# Designing a minibinder against the RelE toxin

The target is the addiction module toxin RelE from Candidatus Staskawiczbacteria, or possibly one domain of it.

Target sequence: MKILFNKRFDKTFKKMPLKLRIKFYQQIELFQENPTNQQLNNHALSGQYFGYRSIDVSGDVRAIFKETDINTVRFMDIGTHSQLYG

Starting binder, 92 residues: SLVERAVERALERMEEELPGDRILSVDIEVDVDEDDDLVLIEVTAYVDVEVLDDDGNVLREERKRLLVAYEVDLSSGEEEFFMIIGDDDDDQ

The two are predicted to dock like this:
């Protein structure tokens, strides 16, 4: 599984608190082992994010990604529900 | 030091993720962040490789980017946590 990050994700992520960044990396490890792990709450999005998927990071923080080919995903954005959808 | 050990472990993990290409050079960037007893070390490797054919001839050179994050909890003595993430900063 290859995991890629776009530049907007990187900018947002670097500004996040340390504990949140660590939790994201823990979720990515689970994702690499099994993307369907229930702790991820990996699900398709609709509306403005049609074609994208979400995993949980911590609390109401989500990471948004898309599948670019069979074994590659690209994370596009990360934030709270209001930061992503508001 | 903790940083040196973390970099060594990150490079070992990155070797597992590298293709069979011939490695020409590796440039390492390390970012360290600490809060209380938590330390996060992010290691980015820029790797120049030669892509070879079956006879060992060089087809082309490529530059790859790999990111590994390493977390340490100093208070608990918890096992160190390694992650391997393929990283691509071009989203065009």

The site combines a helical surface of the target, including Leu18, Lys19, Arg21, Ile22, Tyr25, Gln26, Ile28, Glu29 and Gln32, with the strand running from Lys2 to Phe5 and nearby Arg74. The binder faces it with a four-stranded sheet.

All structures and binding outcomes here come from computer prediction, and none has been measured. Each round mutates the best design so far, called the template, and is judged against it. Mutated residues always belong to the binder, and the partners they touch belong to the target.

## Round 1: F81A and D91Q

Phe81, on the binder's fourth strand, grazes the target's Glu29, and loop residue Asp91 hydrogen-bonds to Asn6. The predicted effect of replacing both is neutral, so the template stays. Neither new residue holds a steady contact, which suggests that the old ones contribute little.

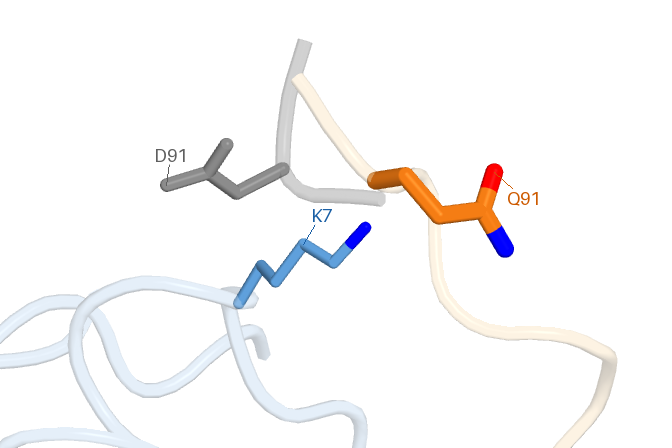
D91Q near the target's Lys7, with the old binder laid onto the new pose, the old side chain gray, the new one orange and the target blue. In every panel, a dashed line is a polar contact in that particular model; a bond that most other predictions lack is treated as absent in the text.

## Round 2: L38F and L40M

On the second strand, Leu38 packs against the target's Lys19 and Ile22, and Leu40 against Leu18, Arg21, Ile22 and Tyr25. The predicted effect is negative, and the leucines stay. Phe38 keeps both partners, while Met40 loses Ile22. Leucine's compact shape may fit this helix better than a ring or a flexible chain.

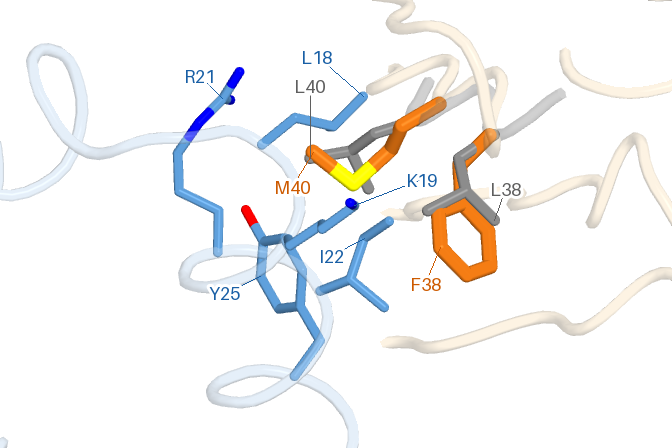
L38F and L40M beside the target's Leu18, Lys19, Arg21, Ile22 and Tyr25.

## Round 3: I84L and D87L

Both positions lie on the fourth strand, where Ile84 brushes the target's Gln32 and Asp87 brushes Leu4. This pair is predicted to be neutral and is not kept. Leu84 remains at the fringe of Gln32, and Leu87 packs against Phe5 without evident benefit.

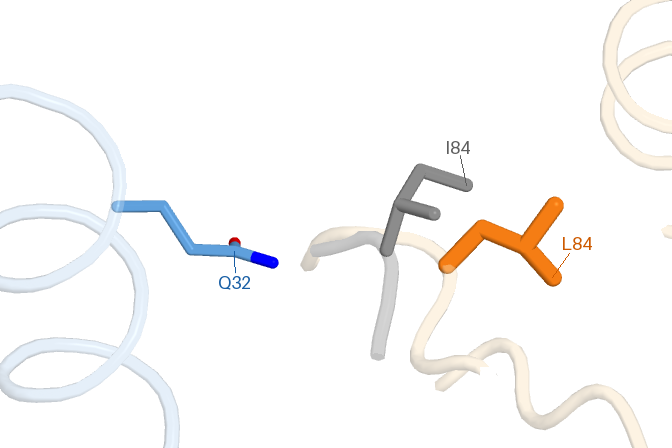
I84L next to the target's Gln32.

## Round 4: F82Y and I85Y

Also on the fourth strand, Phe82 makes only slight contact with the target's Glu29, and Ile85 with Ile3 and Gln32. Here the predicted effect is positive, and both tyrosines enter the template.

Tyr82 packs against Tyr25, Gln26 and Glu29. Tyr85 packs against Lys2 and forms a backbone-to-backbone hydrogen bond with Ile3, the kind that joins neighbouring strands. The fourth strand seems to settle more closely onto the target, though the gain cannot be assigned to either tyrosine alone.

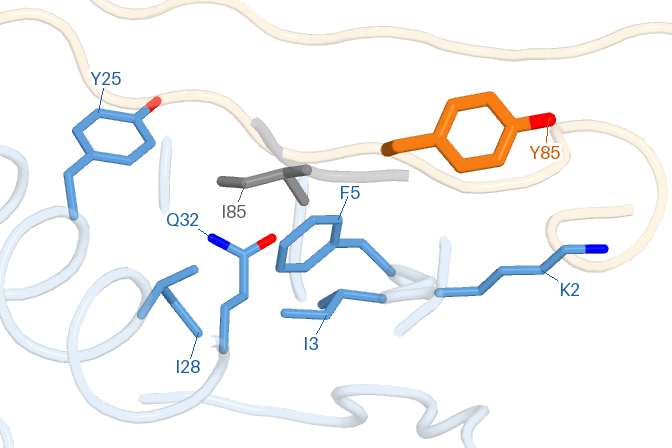
I85Y with the target's Lys2, Ile3, Phe5, Tyr25, Ile28 and Gln32.

## Round 5: D21H and E71V

The binder's Asp21, on the first strand, has no steady partner, while Glu71, on the third, packs against the target's Ile22. The predicted effect is positive, and both mutations are carried forward. His21 also stays clear of the target, and Val71 keeps the Ile22 contact. A nonpolar, strand-favoring valine plausibly suits isoleucine better than a charged glutamate does, although His21 could help indirectly.

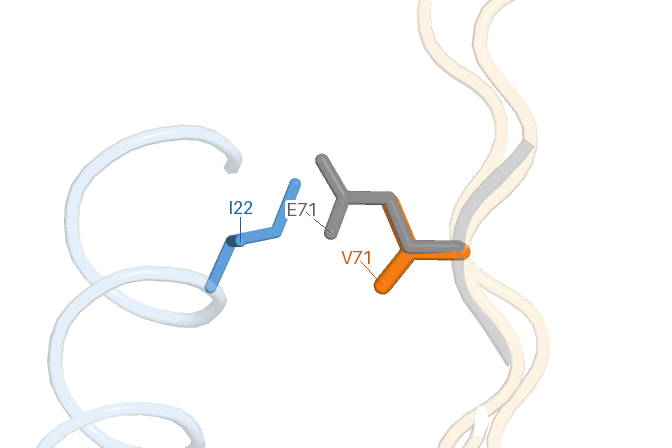
E71V against the target's Ile22.

## Round 6: D33E, Y82F and I84F

Asp33, on the first strand, packs against the target's Leu18 and Arg21 and forms a salt bridge with the arginine. Tyr82 lies on Tyr25, Gln26 and Glu29, and Ile84 now sits among Ile3, Phe5, Tyr25 and Ile28. The predicted effect is strongly negative, so the template stands.

Glu33 keeps the salt bridge but no longer packs against Arg21. Phe82 keeps its partners, and Phe84 loses Ile3. The binder also loses the backbone hydrogen bonds from Met83 to Gln32 and from Tyr85 to Ile3, plus Asp87's salt bridge with Lys2. A bulky ring at 84 may push the strand away, but the other two mutations could share responsibility.

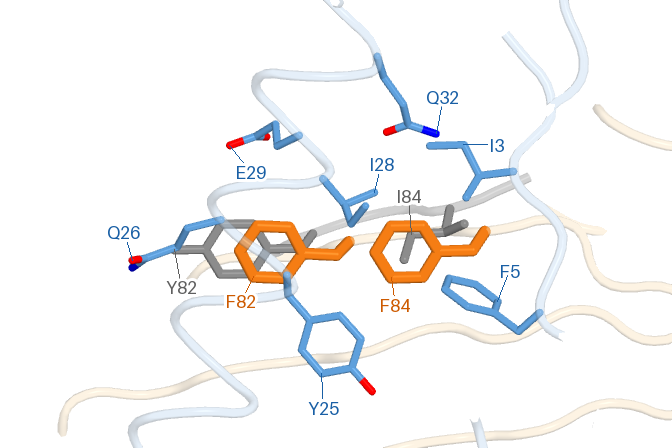
I84F and Y82F among the target's Ile3, Phe5, Tyr25, Gln26, Ile28, Glu29 and Gln32.

## Round 7: R65Y and L67M

On the third strand, Arg65 lightly touches the target's Phe5, and Leu67 packs against Tyr25. The pair has a negative predicted effect and is dropped. Tyr65 gains a hydrogen bond to the backbone of Ile3, and Met67 stays on Tyr25, so the contacts do not explain the decline.

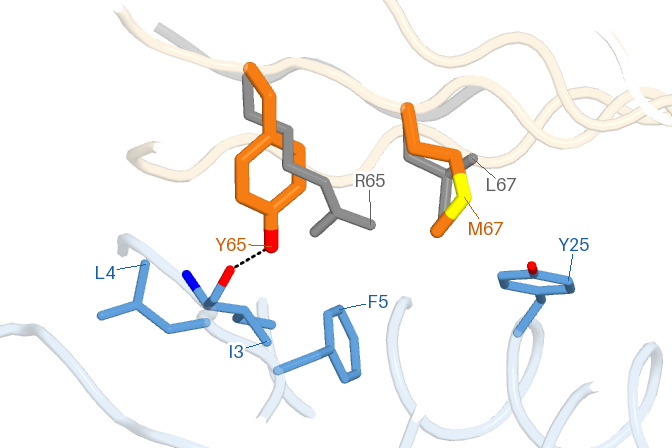
R65Y and L67M near the target's Ile3, Leu4, Phe5 and Tyr25.

## Round 8: E42D and Q92P

Glu42, on the second strand, forms a salt bridge with the target's Arg21 and both packs against and hydrogen-bonds to Tyr25. The terminal Gln92 has no steady contact. The predicted effect is negative, and neither mutation stays. Asp42 keeps Tyr25 but loses the salt bridge, while Pro92 just grazes Asn6. Aspartate, one carbon shorter, probably cannot reach both partners.

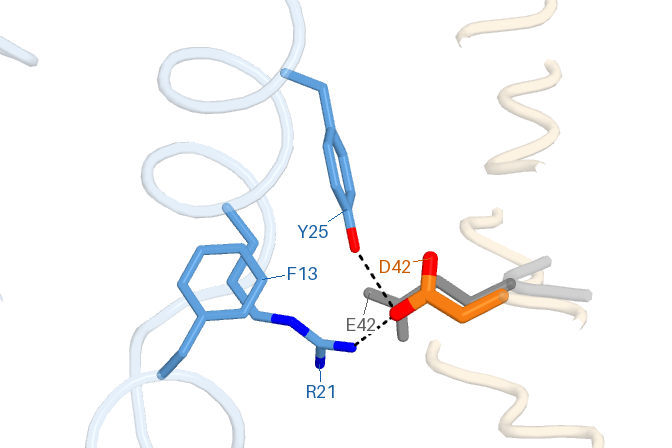
E42D with the target's Phe13, Arg21 and Tyr25.

## Round 9: L38S and L40V

In the current template, Leu38 covers the target's Leu18 and Lys19, and Leu40 covers Leu18, Arg21 and Tyr25. Shrinking both has a large negative predicted effect, so the leucines remain.

Ser38 only skims Leu18 and Ile22. Val40 touches those two but loses Arg21 and Tyr25, and Met83's bond to Gln32 disappears. The binder's Asp35 and Asp37 gain salt bridges with Lys19, which apparently cannot replace the lost nonpolar packing.

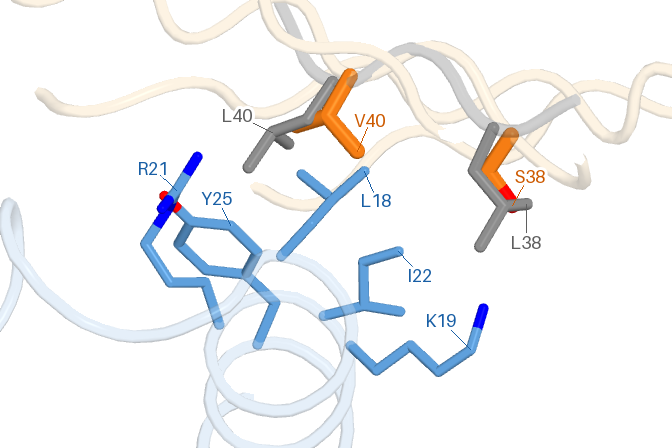
L38S and L40V facing the target's Leu18, Lys19, Arg21, Ile22 and Tyr25.

## Round 10: D33I and D35L

Both first-strand aspartates pack against the target's Leu18, and Asp33 also packs and pairs with Arg21. The predicted effect is strongly negative, leaving the template unchanged. Ile33 preserves the packing but cannot form a salt bridge, and Leu35 hardly reaches Leu18. Acidic residues likely suit this positively charged stretch of helix, despite the leucine within it.

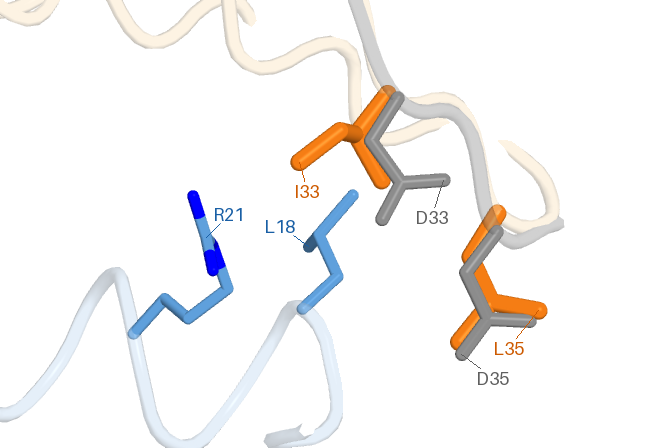
D33I and D35L beside the target's Leu18 and Arg21.

## Round 11: L40R and E42A

Leu40 and Glu42 both contact the target's Arg21 and Tyr25, and Leu40 also touches Leu18. The predicted effect is severely negative, and the variant is set aside. Its placement on the target is too uncertain for contacts to be read. Putting a positive charge near Arg21 while removing one of its acidic partners is a plausible cause.

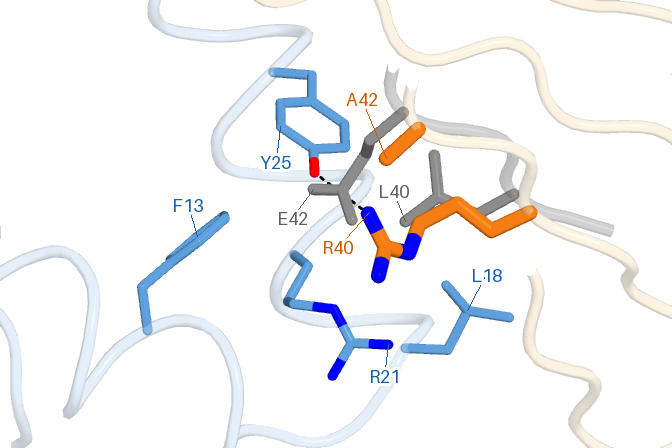
L40R and E42A with the target's Phe13, Leu18, Arg21 and Tyr25.

## Round 12: E34M, D35L and G86I

Glu34 grazes the target's Leu18, and Asp35 packs against it. Gly86, on the fourth strand, lightly touches Ile3 and Leu4. Together the mutations have a negative predicted effect and are not adopted.

Met34 and Leu35 make only glancing contacts, and Ile86 has no steady one. The binder's Met83 loses its bond to Gln32, and both Ile84 and Tyr85 lose Ile3. A branched side chain at 86 may disturb the strand's fit, though D35L also appears in round 10's decline.

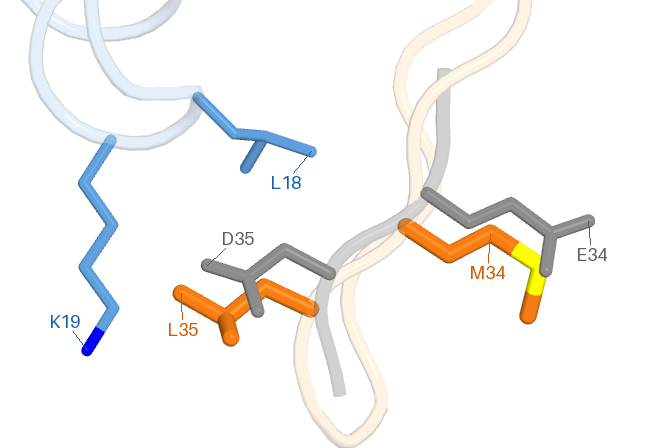
E34M and D35L near the target's Leu18 and Lys19.

## Round 13: A69S and Q92T

Ala69, on the third strand, packs against the target's Tyr25, while Gln92 has no steady partner. The predicted effect is large and negative, so the template holds. Ser69 still touches Tyr25, and Thr92 brushes Met76. These contacts do not explain so large a drop, but a hydroxyl may be costly to bury against the ring.

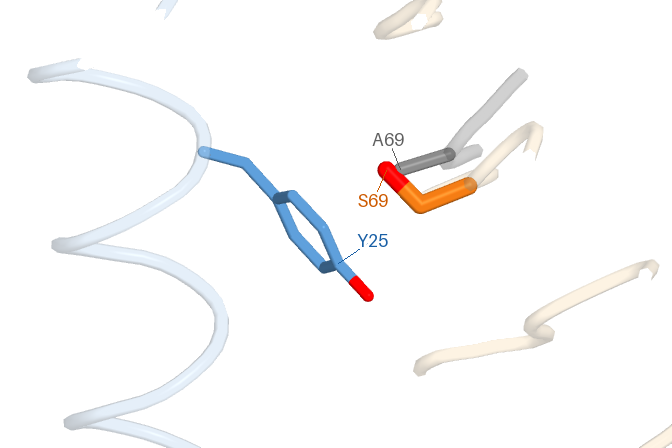
A69S against the target's Tyr25.

## Round 14: E34A and I84V

Glu34 is at the edge of the target's Leu18, and Ile84 contacts Ile3, Phe5, Tyr25 and Ile28. The predicted effect comes out negative, and both original residues stay. Ala34 grazes Leu18 as before, whereas Val84 loses Tyr25. Valine is probably a little too small to span this nonpolar patch.

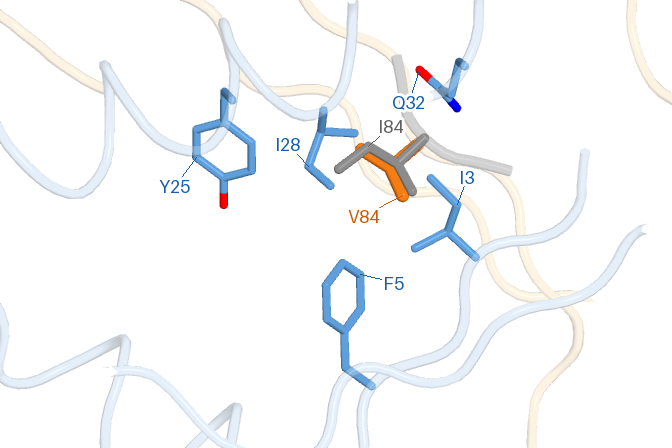
I84V among the target's Ile3, Phe5, Tyr25, Ile28 and Gln32.

## Round 15: I41V, M83F and D91N

Ile41, on the second strand, has no steady target contact. Met83 makes a backbone hydrogen bond with the target's Gln32, and Asp91 skims Arg74. The predicted effect is positive, and all three mutations join the template.

Each new residue keeps its predecessor's contact pattern, while the binder's Arg65 gains a hydrogen bond to the backbone of Ile3. The benefit may be indirect, through a small adjustment of the sheet, and no single mutation can be credited.

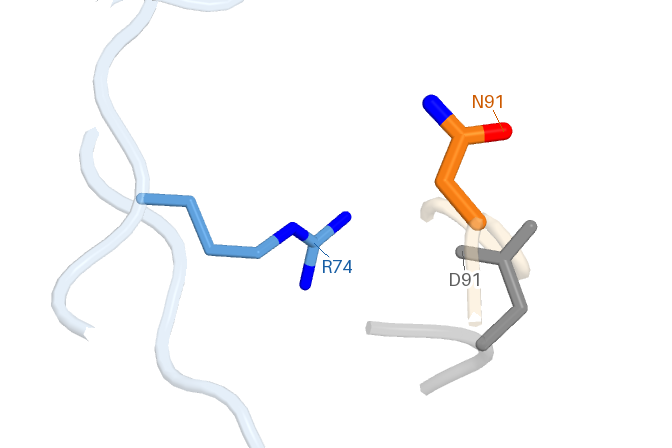
D91N near the target's Arg74, with the old binder laid onto the new pose.

## Round 16: L38E, F83L and G86T

Leu38 packs against the target's Leu18 and Lys19, Phe83 bonds to Gln32 through its backbone, and Gly86 brushes Lys2, Ile3 and Leu4. For this set the predicted effect is negative, and the template is retained.

Glu38 forms a salt bridge with Lys19, as do the binder's Asp35 and Asp37, and its packing shifts to Ile22. Leu83 keeps the Gln32 bond. Thr86 hydrogen-bonds to the backbone of Ile3, while the binder's Arg65 loses both Ile3 and Phe5. As in round 9, extra charge pairs seem not to offset what is lost.

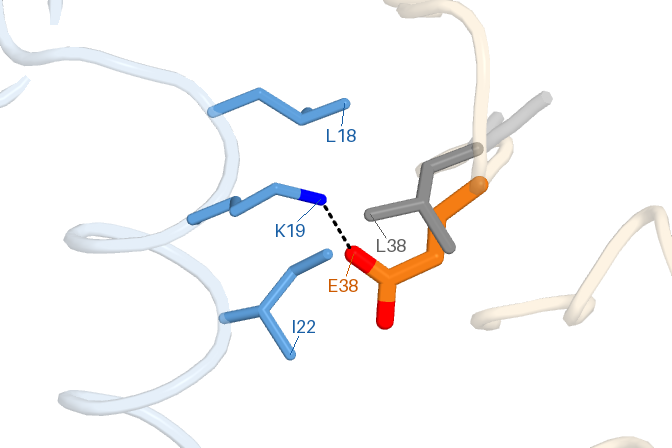
L38E beside the target's Leu18, Lys19 and Ile22.

## Round 17: E34D and Y82W

Glu34 makes marginal contact with the target's Leu18, and Tyr82 lies on Tyr25, Gln26 and Glu29. The predicted effect is neutral, so the template is unchanged. Asp34 behaves like the glutamate. Trp82 adds Ile22, but the binder's Leu67 loses Tyr25, so the larger ring may merely trade one contact for another.

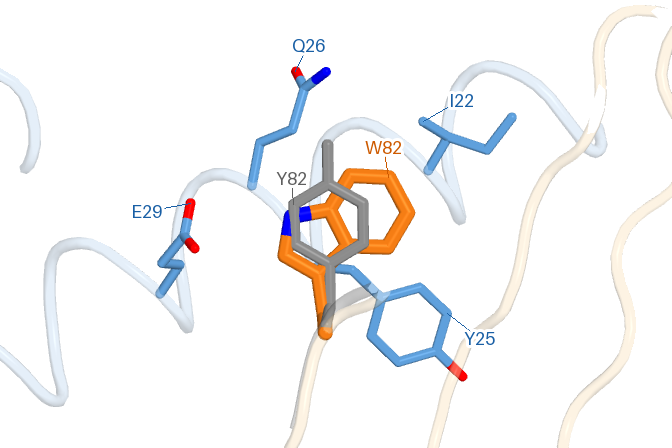
Y82W over the target's Ile22, Tyr25, Gln26 and Glu29.

## The final design

The best design is the one from round 15, carrying D21H, I41V, E71V, F82Y, M83F, I85Y and D91N. It is predicted to be far better than the starting binder, and its interface is modelled with confidence.

Final sequence: SLVERAVERALERMEEELPGHRILSVDIEVDVDEDDDLVLVEVTAYVDVEVLDDDGNVLREERKRLLVAYVVDLSSGEEEFYFIYGDDDDNQ

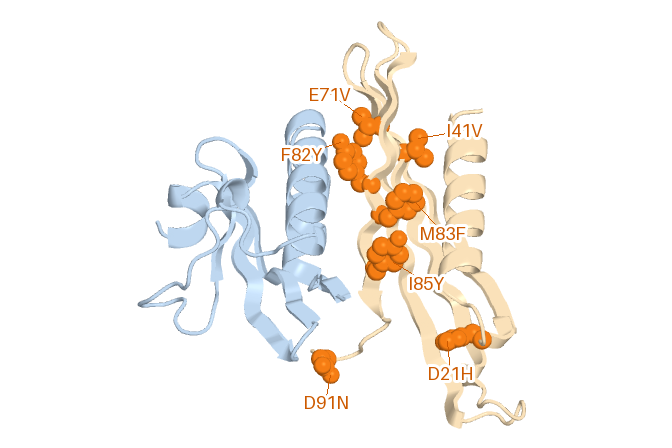
The whole final complex, with the target pale blue, the binder pale orange and side chains that differ from the start as orange spheres.

## What this target wants from a binder

Because the mutations were tested in groups, these preferences are inferences. On the target's helix, the predictions favor close nonpolar packing: binder leucines at 38 and 40 over Leu18, Leu67 and a small Ala69 against Tyr25, and Val71 against Ile22. An aromatic residue at 82 covers Tyr25, Gln26 and Glu29, with tyrosine and tryptophan faring about equally. The target's Arg21 is best served by two acids of the appropriate reach, Asp33 and Glu42, with Asp35 nearby.

Along the target's first strand, the predictions favor a snug fourth binder strand. Ile84 fills the patch formed by Ile3, Phe5, Tyr25 and Ile28, Phe83 and Tyr85 supply backbone hydrogen bonds to Gln32 and Ile3, and position 86 stays glycine. The binder's Arg65 adds contacts with Ile3 and Phe5, while Asp87 and Asp89 pair with Lys2 and Arg74.

The predictions argue against shrinking, enlarging or charging the leucines at 38 and 40, removing the acids around Arg21, making position 69 polar, or changing the size of residue 84. They also give no reason to trade nonpolar packing for more salt bridges with the target's Lys19.